Fitting a minibinder to a DUF1232 protein

The target is a DUF1232 domain-containing protein from Bacteroidota: MKKETDKPKGFNAAKKKAKKILDDESKLKFLLNSAIEKAQHKKVRLKSVWTEVQTLFRLVKAWKKGEYTQVPWKTILYATTAIIYFLNPFDIIPDFIPIAGFIDDIGVFGFVINSLQVDLQQFKAWEEVQKESK

The starting design is a 72-residue minibinder with three helices: QEDLSAAELFRRFRRLTEEVVRAYESYLRHGDRRELFAAFRRLYRLFALVYGEEMADEYTRRMLEALRKRYQ

Predicted complex (target, then binder):
Amino acid sequence: MKKETDKPKGFNAAKKKAKKILDDESKLKFLLNSAIEKAQHKKVRLKSVWTEVQTLFRLVKAWKKGEYTQVPWKTILYATTAIIYFLNPFDIIPDFIPIAGFIDDIGVFGFVINSLQVDLQQFKAWEEVQKESK
Amino acid sequence: QEDLSAAELFRRFRRLTEEVVRAYESYLRHGDRRELFAAFRRLYRLFALVYGEEMADEYTRRMLEALRKRYQ
Repeated sequence: MKKETDKPKGFNAAKKKAKKILDDESKLKFLLNSAIEKAQHKKVRLKSVWTEVQTLFRLVKAWKKGEYTQVPWKTILYATTAIIYFLNPFDIIPDFIPIAGFIDDIGVFGFVINSLQVDLQQFKAWEEVQKESK
Repeated sequence: QEDLSAAELFRRFRRLTEEVVRAYESYLRHGDRRELFAAFRRLYRLFALVYGEEMADEYTRRMLEALRKRYQ
């Protein structure tokens, strides 16, 4: 039985920030533009990982514009949380967090990203239909 | 490495971070610096591959500092 004291603090902080960003169009635009800029930076490596992150950006953007709304709120929240964490891992890994808590945070983000795969595949299928219909 | 998914990346980050923690504890008990350096090098390489060398330097520096504080 897991202790309640092992809750990941960095994930909760990123999730709280995600809620604020999703409620503020200017902050959401800034987040998405920052992701595009970083992905275009010459030093960005592992294109497959950044391509996956860019799919998360497109999902949140399409949802915000009202173009793709057949997706649970929890999916949008988790996608935005993952974007925030991936862009700035230092924002949720403070110098003073116990190491065990940090290890748990990494694990939770990996689980969250993995749990989004079905939703990402459904979104990509929707995108392909949109390209073919126009 | 260029075909890694984000989920696999975070699994590797978690594993390599656990290895650094175990290597640090072993260093404190047995003085084995070689395993500690090797563990940090593996973590640095993965982080640098994704985020670049400047962020990898800062990440590993913060990790070592956190370990020192935990085991004071």

Its first helix lays Phe10, Arg14 and Thr17 against a largely hydrophobic target surface around Ile106. The second reaches target Leu46 and Phe86, and the third follows the target loop carrying Pro89, Phe90 and Ile99.

All structures and binding changes here are computed, not measured in a lab. Each step makes replacements in the parent sequence, the best design so far. Residues are the binder's unless marked as the target's.

Problem: Are alanine in place of Leu9, methionine in place of Phe13 and glutamate in place of Met55 bad news for binding?

Solution: Yes, predicted binding suffers, and no reliable pose emerges. Leu9 covers target Val49 and Met55 covers target Pro89 and Phe90, so shrinking one and charging the other may sacrifice hydrophobic packing.

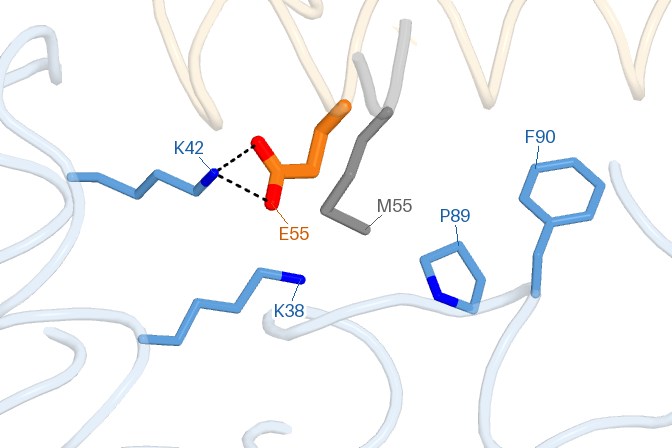
Glutamate in place of Met55 near target Pro89 and Phe90, with old side chains gray, new ones orange and target residues blue. Only one of the repeated predictions is pictured each time, with dashes for its possible hydrogen bonds; a bond that most other predictions lack is treated as absent in the text.

Problem: Do glutamate in place of Arg14, tyrosine in place of Leu49 and glutamine in place of Arg70 affect binding?

Solution: They don't appear to in the prediction, so the parent stays. Position 14 loses target Ile103 but keeps Ile106, Tyr49 still touches target Leu46, and Gln70 adds a hydrogen bond to the backbone of target Ile99.

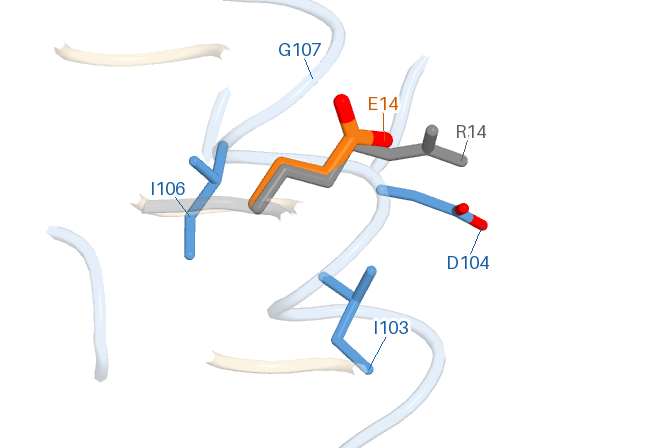
Glutamate in place of Arg14 near target Ile103 and Ile106.

Problem: Can I order glutamate in place of Tyr51 and tryptophan in place of Leu67 without worrying about binding?

Solution: No, predicted binding drops sharply, leaving the pose uncertain. Tyr51 hydrogen-bonds to the backbone of target Phe86 and rests on target Pro89, a role glutamate probably cannot fill. Tryptophan might also crowd target Ile99, which Leu67 touches.

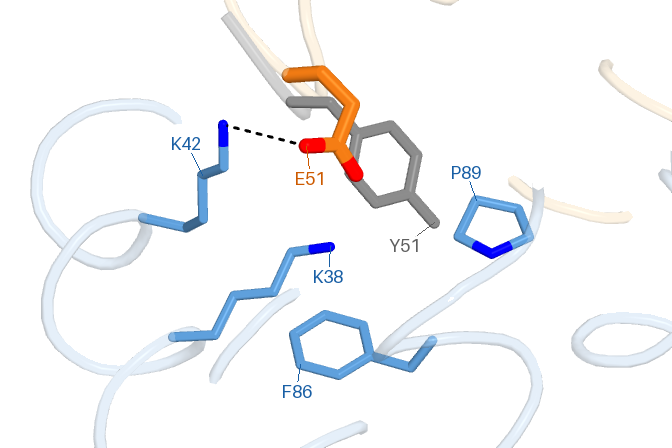
Glutamate in place of Tyr51 near target Phe86 and Pro89.

Problem: Is the interaction likely to be reinforced by glutamate in place of Ala6, methionine in place of Leu49 and glutamate in place of Arg62?

Solution: No, it is predicted to be badly undermined, with no dependable pose. Ala6 sits against target Ile113 and hydrogen-bonds through its backbone to target Glu52, so an acid here may be both cramped and repelled.

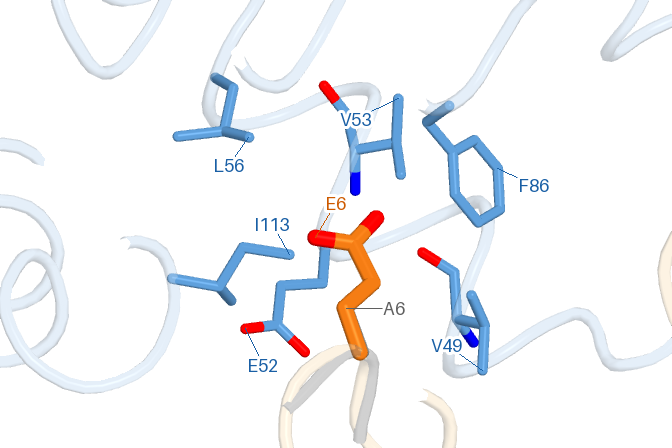
Glutamate in place of Ala6, overlaid on the parent's pose near target Glu52 and Ile113.

Problem: Do methionine in place of Ser5, isoleucine in place of Arg14 and glutamine in place of Leu49 spell trouble?

Solution: Yes, predicted binding suffers. Arg14 lies on target Ile103 and Ile106, and Leu49 on target Leu46, but without a trustworthy new pose the cause is unclear.

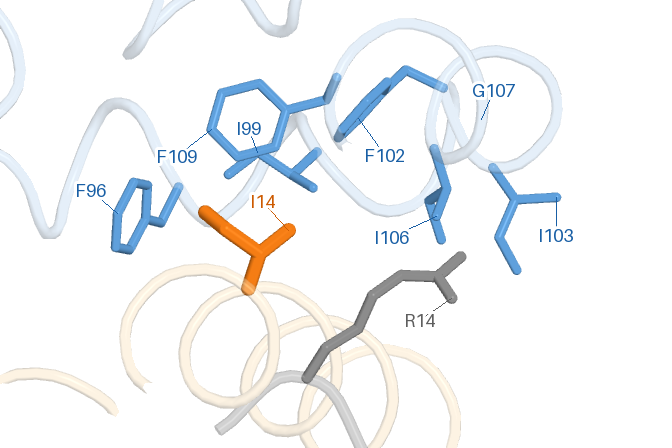
Isoleucine in place of Arg14 near target Ile103 and Ile106.

Problem: Do glycine in place of Ala6, leucine in place of Glu18 and phenylalanine in place of Tyr51 change binding?

Solution: They seem to: predicted binding weakens greatly, and the pose is unresolved. Phenylalanine lacks the hydroxyl for bonding to target Phe86, and glycine may loosen the first helix.

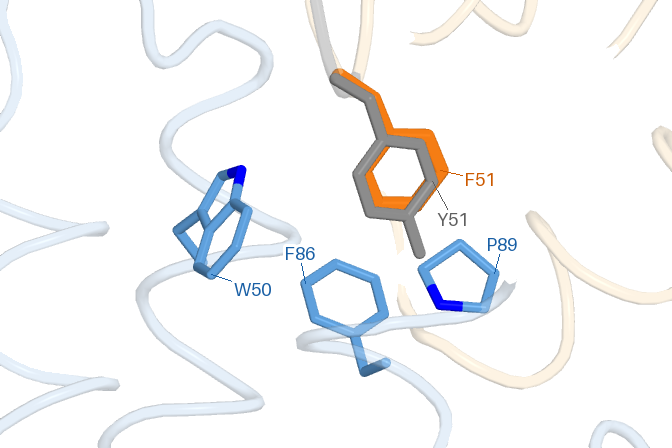
Phenylalanine in place of Tyr51, overlaid on the parent's pose near target Phe86 and Pro89.

Problem: Can I safely order serine in place of Ala6 and glutamine in place of Arg62?

Solution: No, binding is expected to drop, and no convincing pose appears. Serine brings a polar group toward target Ile113, while glutamine may cover target Phe90 less well than the longer arginine.

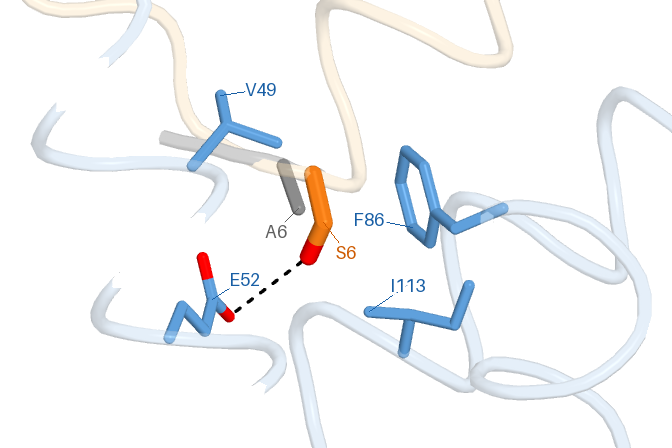
Serine in place of Ala6 near target Glu52 and Ile113.

Problem: Are threonine in place of Ala7, methionine in place of Val21 and tryptophan in place of Met55 likely to reinforce the interaction?

Solution: No, the prediction has it undermined, with an uncertain pose. All three add bulk, beside target Asn114, Ile99 and Pro89 respectively, but none can be singled out.

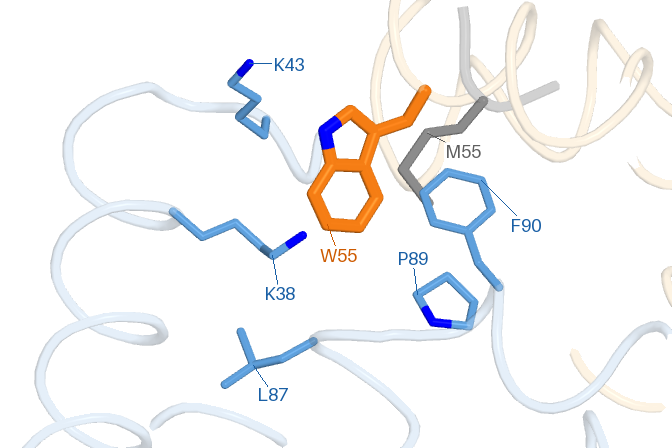
Tryptophan in place of Met55 near target Pro89 and Phe90.

Problem: Are aspartate in place of Ala6, phenylalanine in place of Thr17 and methionine in place of Tyr51 bad news?

Solution: Yes, predicted binding suffers heavily, without a credible pose. An acid again lands near target Glu52, and position 51 loses its hydrogen-bond donor. Phenylalanine may also overfill Thr17's place against target Phe102, Ile103 and Ile106.

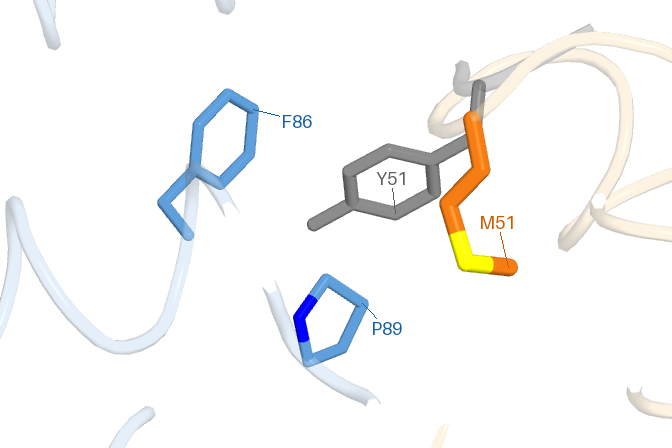
Methionine in place of Tyr51, overlaid on the parent's pose near target Phe86 and Pro89.

Problem: Do tryptophan in place of Met55 and glutamate in place of Arg70 affect binding?

Solution: They seem to: predicted binding improves, and this becomes the parent sequence. The broad Trp55 ring keeps target Pro89 and Phe90 and also reaches Lys38. Glu70 retains target Ile99, hydrogen-bonds to its backbone and adds Pro98. Trp55 also appeared in a losing step, so its companions evidently matter.

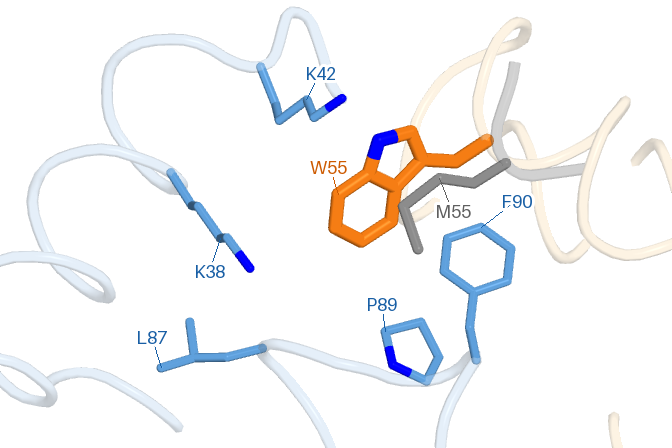
Tryptophan in place of Met55 near target Lys38, Pro89 and Phe90.

Problem: Can I order phenylalanine in place of Leu9, alanine in place of Arg14 and leucine in place of Met63 without losing binding?

Solution: No, modelled binding drops. Position 9 trades target Val49 for Phe86, Ala14 loses target Ile103, and Leu63 gives up target Phe102 and only grazes Ile99. Thinner coverage of the hydrophobic surface is a plausible cause.

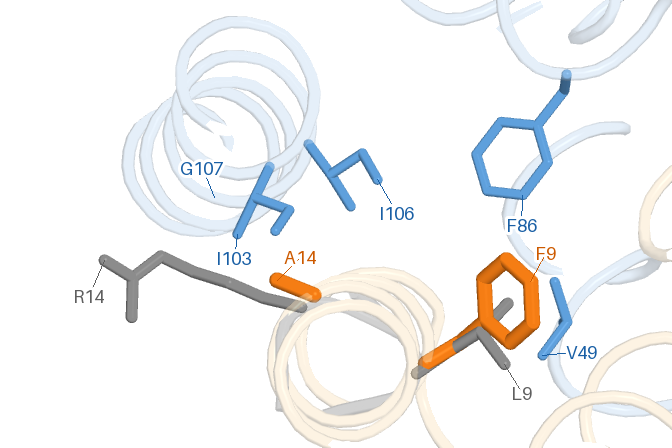
Alanine in place of Arg14 and phenylalanine in place of Leu9 near target Val49, Phe86 and Ile106.

Problem: Will isoleucine in place of Ala7, leucine in place of Arg14 and aspartate in place of Leu49 reinforce the interaction?

Solution: No, it is predicted to weaken, and the binder shifts. Ile7 finds target Leu56 and Leu116, and Asp49 forms a salt bridge with target Arg45. However, positions 14 and 17 both leave target Ile103, and Thr17 loses target Phe102, so the new contacts apparently do not compensate.

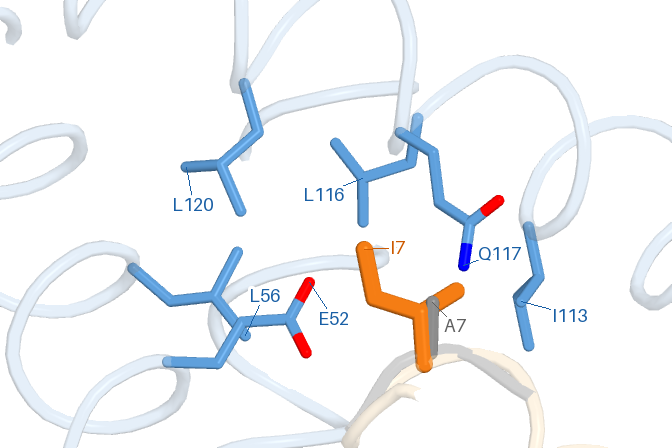
Isoleucine in place of Ala7 near target Leu56, Ile113 and Leu116, with the old binder overlaid on the new pose.

Problem: Do isoleucine in place of Tyr59, tyrosine in place of Met63 and methionine in place of Glu70 hurt binding?

Solution: Yes, severely in the prediction, which settles on no clear pose. Methionine cannot reproduce Glu70's hydrogen bond to target Ile99, and the other replacements may disturb packing on target Phe90 and Phe102.

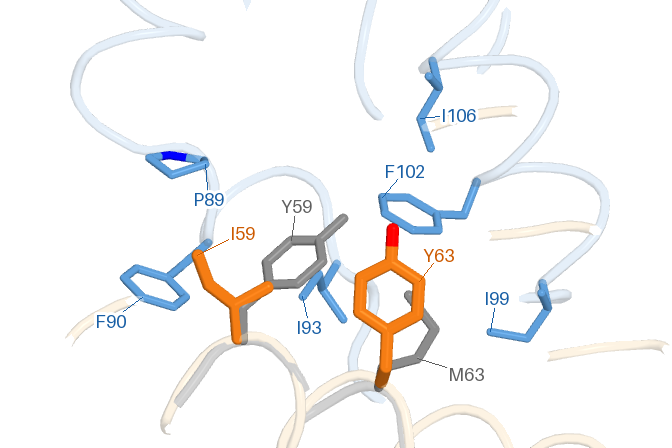
Isoleucine in place of Tyr59 and tyrosine in place of Met63, overlaid on the parent's pose near target Phe90 and Phe102.

Problem: Do methionine in place of Leu4, tryptophan in place of Val50 and methionine in place of Ala66 change binding?

Solution: They seem to: predicted binding improves, and all three carry forward. Position 50, previously making a backbone hydrogen bond to the target's own Trp50, now packs against target Phe86. Ala66 hardly reached target Ile99, whereas Met66 spans target Phe90, Ile99 and Phe102. Met4 keeps target Leu46. The added hydrophobic contact may outweigh Trp55 leaving target Pro89 and Phe90.

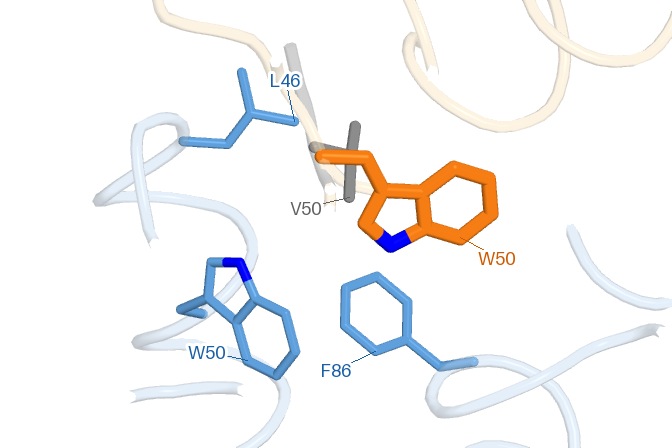
Tryptophan in place of Val50 near target Leu46, Trp50 and Phe86.

Problem: Can I order leucine in place of Ala6 and phenylalanine in place of Arg11 without worry?

Solution: No, predicted binding drops. Leu6 adds target Val53, and Phe11 reaches target Gly110 and Phe111 where arginine had no stable partner. But Asp3 loses target Ser48 and Trp55 loses target Lys38, suggesting that added bulk disturbs the fit elsewhere.

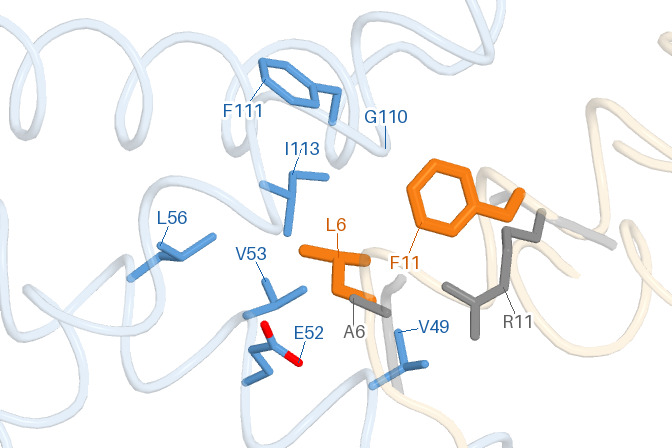
Leucine in place of Ala6 and phenylalanine in place of Arg11 near target Val53, Gly110 and Phe111.

Problem: Are alanine in place of Leu9, valine in place of Trp50 and leucine in place of Tyr59 likely to strengthen the interaction?

Solution: No, it is predicted to be far weaker, and the pose moves. Positions 9 and 50 both release target Phe86, probably leaving a gap. Leu59 touches target Pro89 and Phe90 but lacks tyrosine's hydrogen bonds to target Lys38 and Asn88.

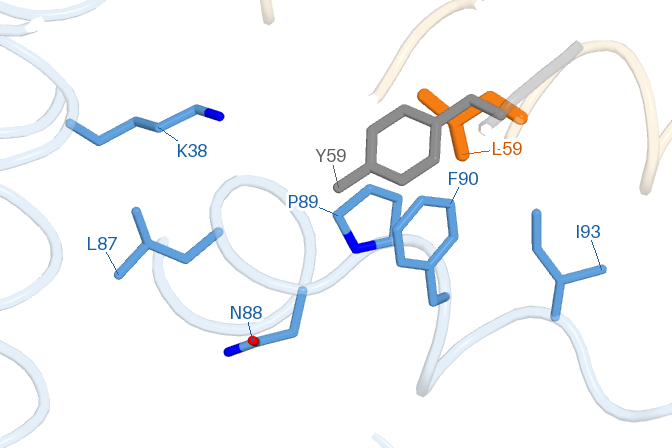
Leucine in place of Tyr59 near target Lys38, Asn88 and Phe90.

Problem: Are phenylalanine in place of Arg11, glutamate in place of Trp55 and leucine in place of Tyr59 bad news for binding?

Solution: Yes, predicted binding suffers. Phe11 again reaches target Gly110 and Phe111, while Leu59 moves to target Pro89 and Ile93. Despite its complementary charge, Glu55 merely brushes target Lys38, where tryptophan had packed.

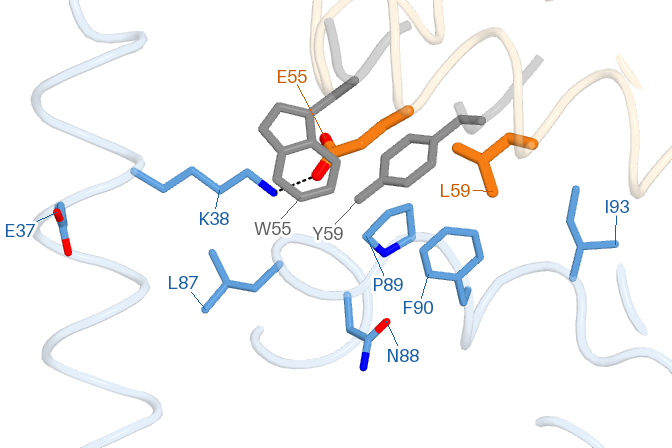
Leucine in place of Tyr59 and glutamate in place of Trp55 near target Lys38, Pro89 and Ile93.

Problem: Do phenylalanine in place of Arg11, tryptophan in place of Tyr51 and leucine in place of Tyr59 affect binding?

Solution: They seem to: predicted binding improves, giving a new parent. Like tyrosine, Trp51 offers both a ring and a hydrogen-bond donor, and it bonds to the backbone of target Tyr85 as well as Phe86. Phe11 rests on target Gly110, and Leu59 on target Phe90 and Phe102. Both featured in the previous step, so gaining Trp51, keeping Trp55, or the two together probably make the difference.

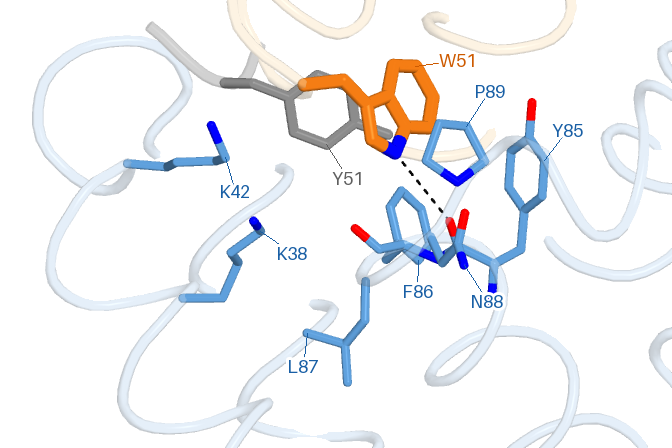
Tryptophan in place of Tyr51 near target Tyr85, Phe86 and Pro89.

Problem: Can I order leucine in place of Ala6 and isoleucine in place of Thr17 without losing binding?

Solution: No, predicted binding falls steeply. Ile17 keeps threonine's partners, and Leu6 gains target Val53 and Ile113. Yet Leu6 leaves target Phe86, and Phe10 loses target Phe86 and Gly110, as though the larger side chains lever the first helix away.

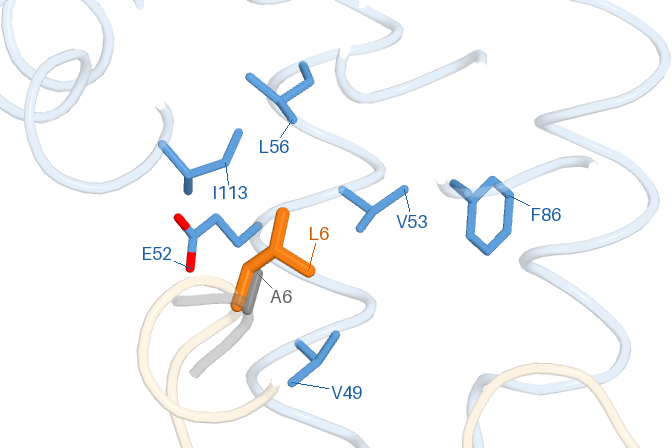
Leucine in place of Ala6 near target Val53, Phe86 and Ile113.

The best design overall is predicted to bind far better than the start, with a confidently modelled interface: QEDMSAAELFFRFRRLTEEVVRAYESYLRHGDRRELFAAFRRLYRLFALWWGEEWADELTRRMLEMLRKEYQ

It carries Met4, Phe11, Trp50, Trp51, Trp55, Leu59, Met66 and Glu70.

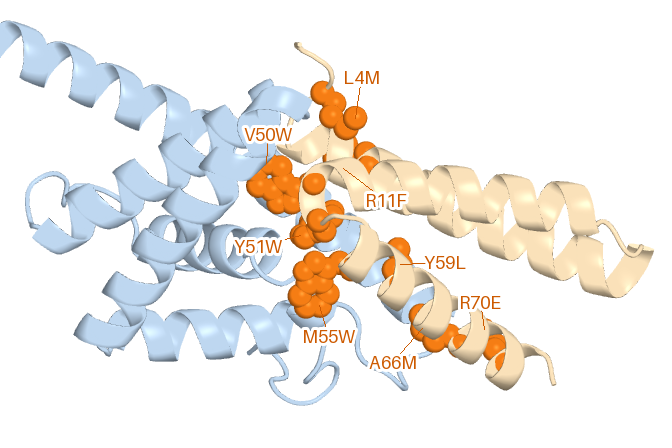
The final complex, with the target pale blue, the binder pale orange and changed side chains as orange spheres.

The predictions favor large aromatic side chains at positions 50, 51 and 55, wrapping the target from Tyr85 to Phe90, with a hydrogen-bond donor at 51 for the target backbone. Phe10, present throughout, lies between target Phe86 and Ile113. Leucine at 59 and methionines at 63 and 66 suit target Phe102 and its hydrophobic neighbors, while a polar side chain at 70 can bond to the backbone of target Ile99.

The predictions also favor keeping Leu9, Thr17 and especially the small Ala6, since every variant replacing them fared worse. They argue against acids at 6, 51 and 55, and against shrinking Trp50. Because replacements always came in groups, these are preferences inferred from combinations.